Scientist: How does a binder cover exposed tryptophans and a hydrophobic stretch of sheet while satisfying the polar groups around them? That is the problem at this site on a Paenibacillus phage ABA sandwich domain-containing protein.

The target is: MIDMSVKDMTDQHLNRVIAELMGYRVVNLNPEWWRNKAYWVLNEPLEERQHIGKGTEDEAWCEAPDYCNDPAASLEVQAAVIELDRVAYVNNLYEACYEFKRVKYSVWDEINIAFLLNASPRQRAEAAYLTLSSQD

The starting minibinder, 75 residues long, is: SGLSPEEREEREMRIEYNQEAEWLIEQIRKNGKNLEDEDSRHTYFAARSLLRQILRENGQYISSEVKAEALEALR

Computed backbone of the complex, before any changes:
Amino acid sequence: MIDMSVKDMTDQHLNRVIAELMGYRVVNLNPEWWRNKAYWVLNEPLEERQHIGKGTEDEAWCEAPDYCNDPAASLEVQAAVIELDRVAYVNNLYEACYEFKRVKYSVWDEINIAFLLNASPRQRAEAAYLTLSSQD
Amino acid sequence: SGLSPEEREEREMRIEYNQEAEWLIEQIRKNGKNLEDEDSRHTYFAARSLLRQILRENGQYISSEVKAEALEALR
């Protein structure tokens, strides 16, 4: 069971691993003759936005979407993951939203739907990560 | 010599930024021939991002010849 490891991830770490699974990459451009100057650049998978070079890898990853705290970013990754595997995503979101460990045996009801509609960005990010990382 | 500390620093900045821009132009041209390779593609786009940043933020140090070459590489 790996679900406990996602809940232990910091927001920064979870954002990075989601971005990596979505195709984001950080590239180090540091030729030997450039003194201690390092450039770390975030590349987007669709090349829509070019990011500013940063002095560290972590700074470059901070340019990636903040899935855990930005509602718009969390909804964008939700839409992408639903297109990929809506059944897995909804099940993972249900598990992320249910703190009481209630076992689900039947059709959807209004209470369950309300939990999903009120999911936080962090809960959406956790479900998206679990869905993306289980693709094979 | 005849150079103040400020003039020496500006000369050094011109040398460094022109060398960086030229290297980035080379990376764009080299890796742009092999975009199907994932590493080449990522290097290509990262080099483009940094070259644009240098032109935007430090363009005053870049020679007109290197600027023209950079703009052509970025087309």

Colleague: All structures and binding changes here are model predictions, not laboratory measurements. The binder's first helix lies against the target loop carrying W33 and W34, and its second crosses the sheet. Each step modifies the incumbent, the best design so far.

Scientist: What does Q19H+A46V do? In the first helix, Q19 touches target W33; in the second, A46 sits against target V27, L29 and V41.

Colleague: It brings a large predicted loss, with no reliable binding pose. Valine may crowd the sheet, but the two replacements cannot be judged separately.

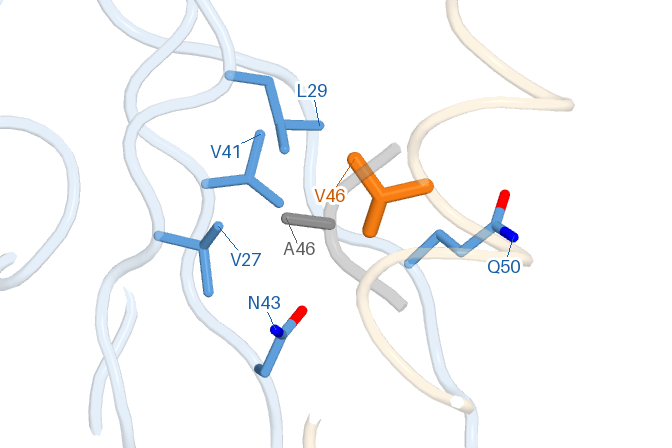
A46V near target V27, L29 and V41, with the old side chain gray, the new one orange and target residues blue. The close-ups each come from a single predicted structure, whose polar contacts are dashed; the text counts only contacts that most of the models share.

Scientist: And A46F alone, facing that same patch?

Colleague: It ranks far worse, and the binder's placement is uncertain. Alanine probably fits where the helix comes too close to the sheet for a ring.

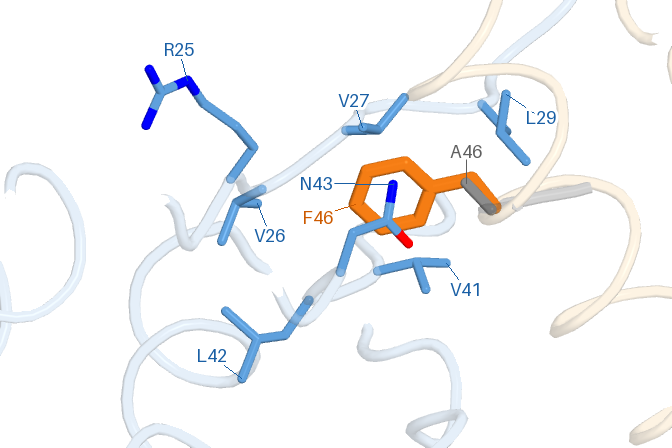
A46F laid onto the earlier design's pose, near target V27, L29 and V41.

Scientist: A turn along, binder L50 contacts target L29, Y39 and V41. What about L50Y?

Colleague: It is computed to be strongly unfavorable, and no convincing complex emerges. Tyrosine may be too long and rigid for the space leucine fills.

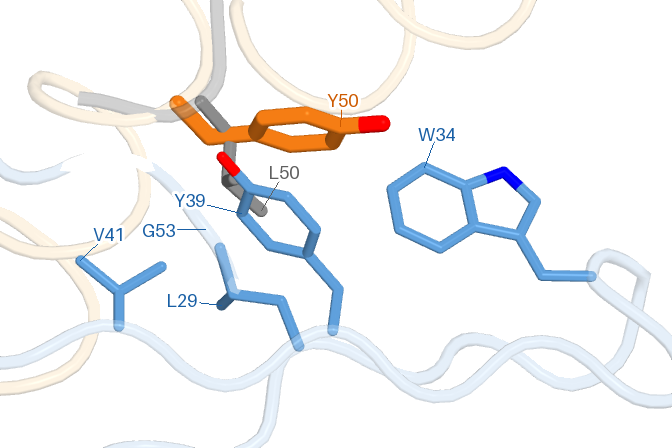
L50Y with target L29, Y39 and V41.

Scientist: R56K changes a second-helix residue that only grazes target I52. Does it matter?

Colleague: Predicted affinity is essentially unchanged, so the starting design stays. Lysine makes no lasting target contact, which suggests a peripheral position.

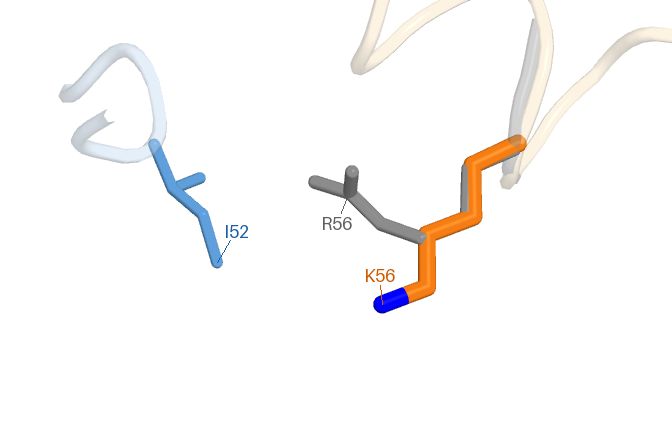
R56K beside target I52.

Scientist: In the first helix, E20 lies against target W33 and W34 and forms a salt bridge with target K37. How does E20L fare?

Colleague: It is a predicted gain and becomes the incumbent. L20 nestles against target P31, W34 and Y39. Elsewhere, binder Y17 meets target W34 and binder H42 adds a hydrogen bond to target N43, while binder R52 loses its bond to target Q50. Covering those rings with a nonpolar side chain apparently outweighs the salt bridge.

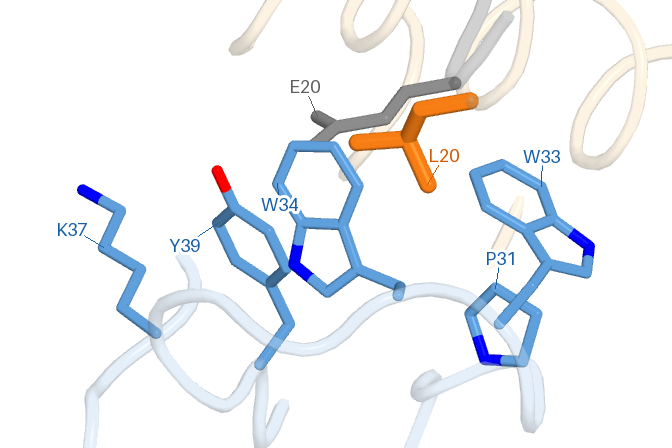
E20L among target P31, W33, W34, K37 and Y39.

Scientist: What about Q19R, where glutamine rests on target W33?

Colleague: It ranks about level and is not kept. Arginine also lies on W33, so it may simply do the same job, though binder L20 loses touch with target Y39.

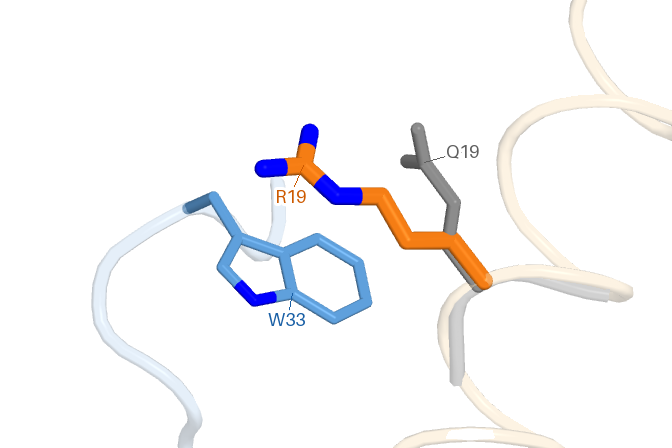
Q19R beside target W33.

Scientist: Binder E16, in the first helix, now touches target W34. What follows from E16R?

Colleague: It is computed to be neutral, and E16 stays. Arginine retains the W34 contact, suggesting that the sign of the charge matters little here.

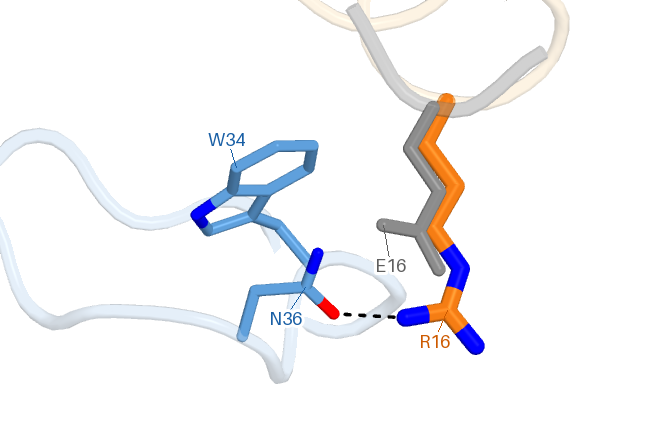
E16R near target W34 and N36.

Scientist: In the second helix, Q53 touches target I52 and hydrogen-bonds to the backbone of target G53. And Q53N?

Colleague: Predicted affinity decreases sharply. Asparagine keeps the I52 contact but loses the bond, probably because it is one methylene shorter. Binder L20 also leaves target P31, and binder H42 drops a hydrogen bond to target N43.

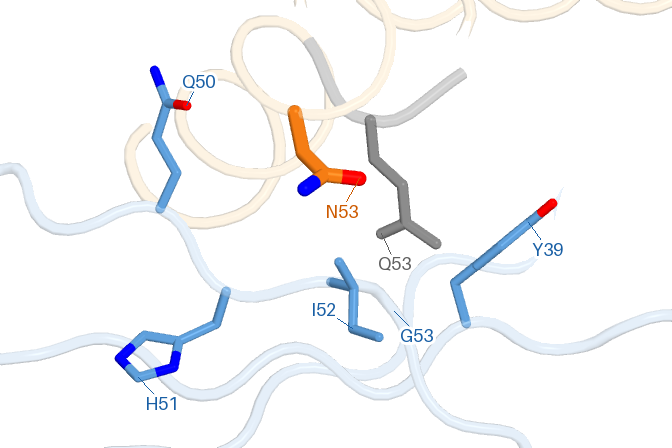
Q53N with target I52 and G53.

Scientist: The next step is H42E+L50K. In the second helix, H42 touches target R25 and hydrogen-bonds to target N43, while L50 covers target L29 and Y39.

Colleague: The pair is far inferior by the score, with no trustworthy pose. Burying lysine's charge could be costly, although glutamate may contribute too.

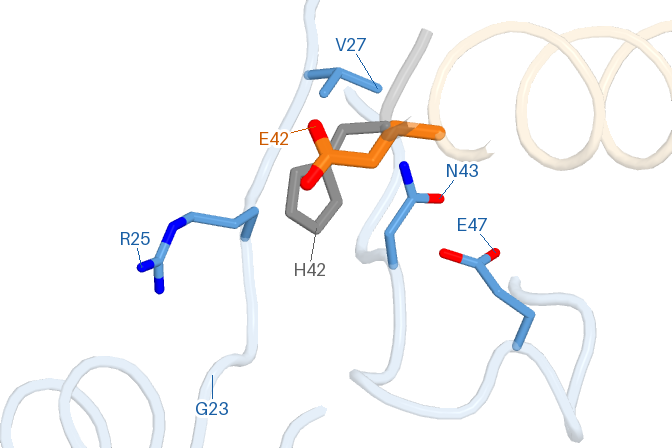
H42E near target R25, N43 and E47.

Scientist: What does L50E do alone, against the same target L29 and Y39?

Colleague: It gives a large predicted loss and no dependable pose. This hydrophobic patch probably cannot repay the cost of stripping water from a charge.

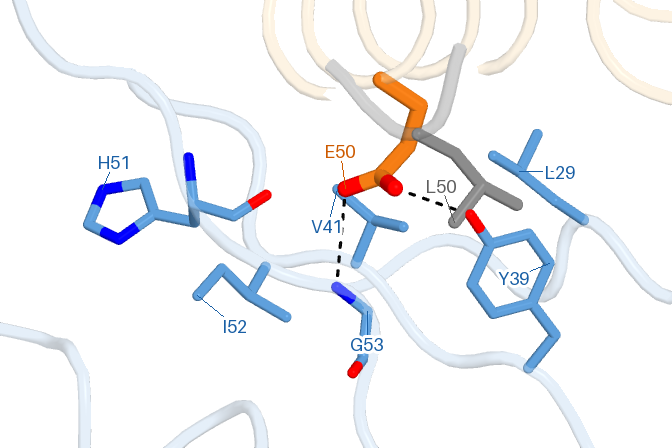
L50E with target L29, Y39 and V41.

Scientist: How about H42V+F45T? That replaces the histidine by target R25 and N43, and the phenylalanine lying on target E47.

Colleague: It ranks far worse. Yet V42 touches target R25, V27 and N43, and T45 touches N43 and hydrogen-bonds to E47. Losing position 42's hydrogen bonds or position 45's broad ring could be responsible; this step cannot distinguish them.

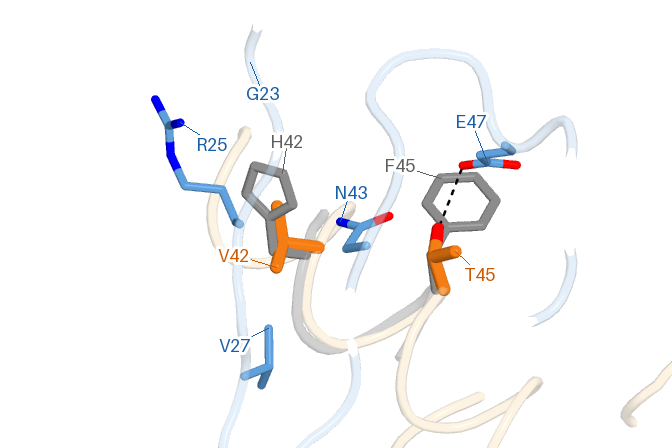
H42V+F45T with target R25, V27, N43 and E47.

Scientist: And E16F+A47R? Binder E16 contacts target W34, while A47, in the second helix, just brushes target L29.

Colleague: Together they are computed to be highly unfavorable, leaving the pose unresolved. Arginine may bring too much bulk and charge to the sheet, but neither replacement is isolated.

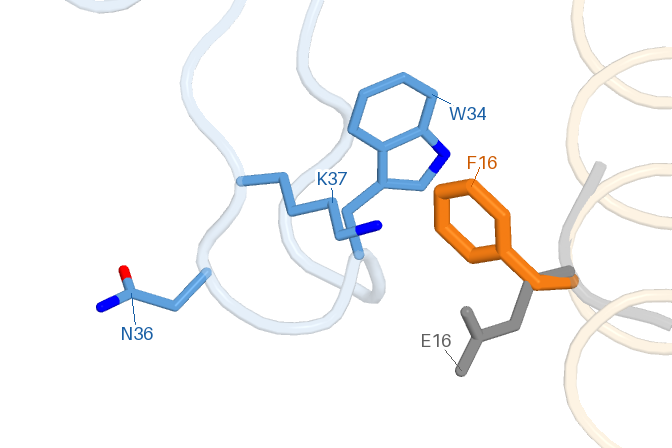
E16F near target W34, N36 and K37.

Scientist: What of E16I by itself, at that contact with target W34?

Colleague: It is inferior by the score. Isoleucine still touches W34, so the contacts do not explain the result.

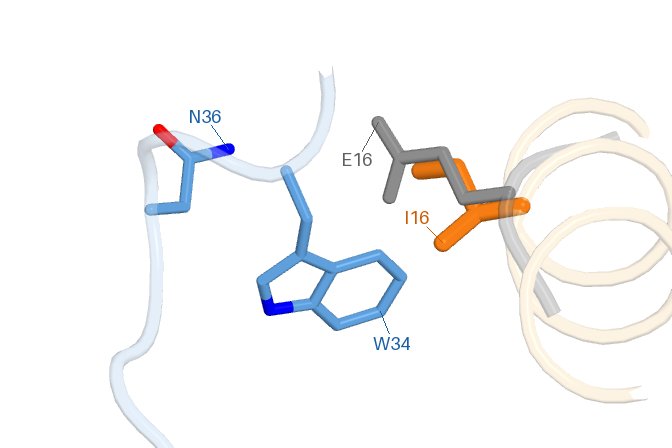
E16I beside target W34 and N36.

Scientist: H42Q returns to the histidine that meets target R25 and bonds to target N43. What happens?

Colleague: Predicted affinity increases, and H42Q joins E20L in the incumbent. Glutamine preserves the R25 contact and the hydrogen bonding to N43, including the backbone bond. Binder E12 and E16 gain salt bridges to target R35, while binder E38 loses its bridge to R25 and binder L20 parts from target Y39. Glutamine's flexibility may let the binder settle differently.

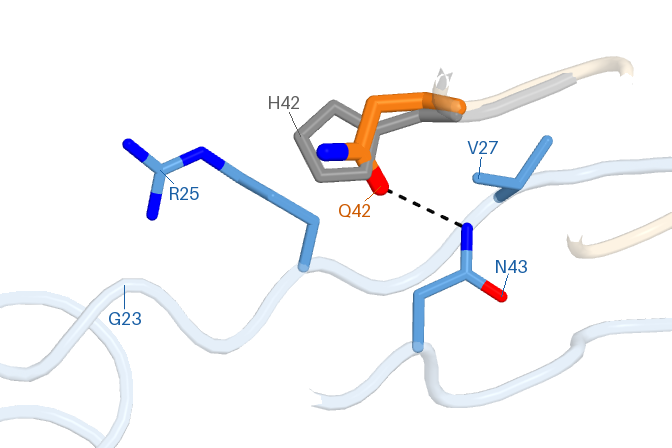
H42Q with target R25, V27 and N43.

Scientist: Then what does E12Q do, given that first-helix glutamate's bridge to target R35?

Colleague: The ranking hardly moves, and E12 is retained. Glutamine has no persistent target contact, so that bridge seems dispensable.

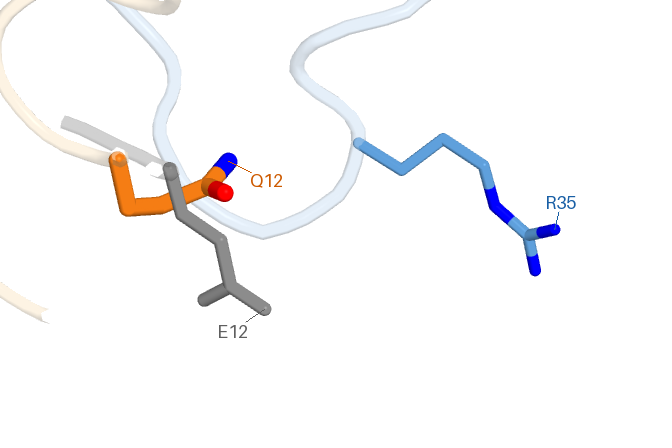
E12Q near target R35.

Scientist: And L50A, where leucine covers target L29 and Y39?

Colleague: It is a predicted loss. Alanine keeps only the Y39 contact. Binder Q53 gains a hydrogen bond to Y39, and binder E12 loses its bridge to target R35. Alanine probably leaves the patch underfilled.

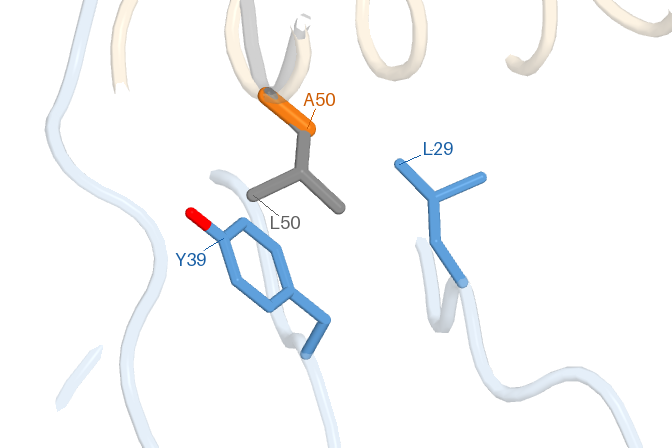
L50A with target L29 and Y39.

Scientist: What about Q19R+R52Q? Q19 rests on target W33, and R52, in the second helix, on target Q50.

Colleague: The pair is superior by the score, and both are kept. R19 stays on W33 and Q52 hydrogen-bonds to Q50, although binder E12 and E16 lose their bridges to target R35. Since Q19R alone is neutral on an earlier incumbent, the pairing of glutamines is a plausible cause, but R52Q is never assessed alone.

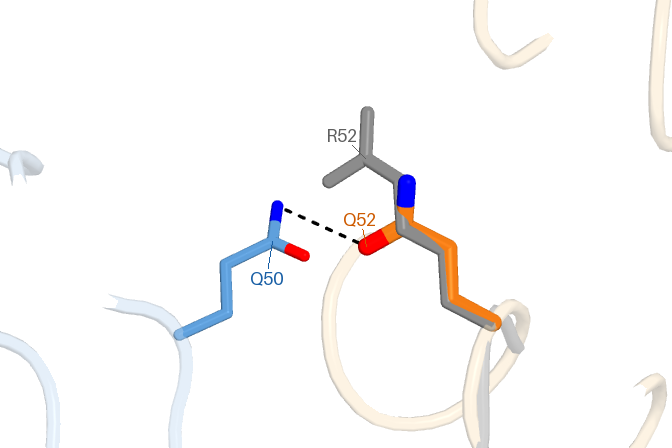
R52Q beside target Q50.

Scientist: Which design ranks best overall?

Colleague: The one carrying Q19R+E20L+H42Q+R52Q, which ranks far better than the start and has a confidently predicted interface.

Its sequence is: SGLSPEEREEREMRIEYNRLAEWLIEQIRKNGKNLEDEDSRQTYFAARSLLQQILRENGQYISSEVKAEALEALR

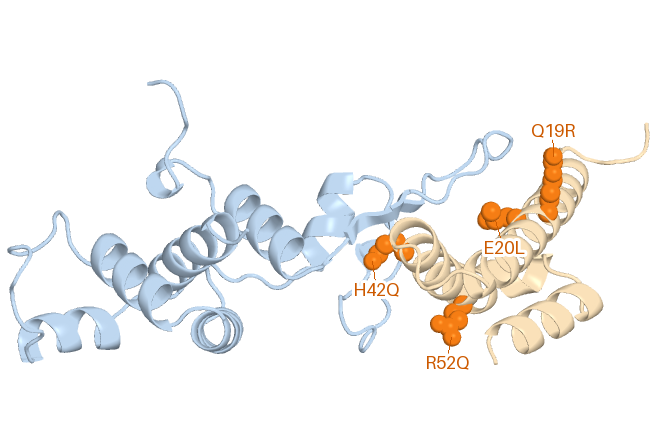
The final complex, with the target pale blue, the binder pale orange and the side chains of Q19R+E20L+H42Q+R52Q as orange spheres.

Scientist: So what does this target want from a binder?

Colleague: The predictions favor a closely fitted hydrophobic center. Binder L20 and W23 cover the target's tryptophan loop, flanked by Y17 and R19. Over the sheet, they favor a small residue at binder position 46 and leucine at 50, where tyrosine, glutamate and alanine all rank worse.

Around that center, they favor glutamines that can hydrogen-bond: binder Q42 to target N43, binder Q53 to the backbone of target G53 and, less certainly, binder Q52 to target Q50. Salt bridges to target R35 appear expendable. The changes to avoid are bulk at binder position 46, charge at 50, a shorter side chain at 53 and isoleucine at 16. Keeping binder F45 and A47 also looks prudent, though that evidence comes only from paired replacements.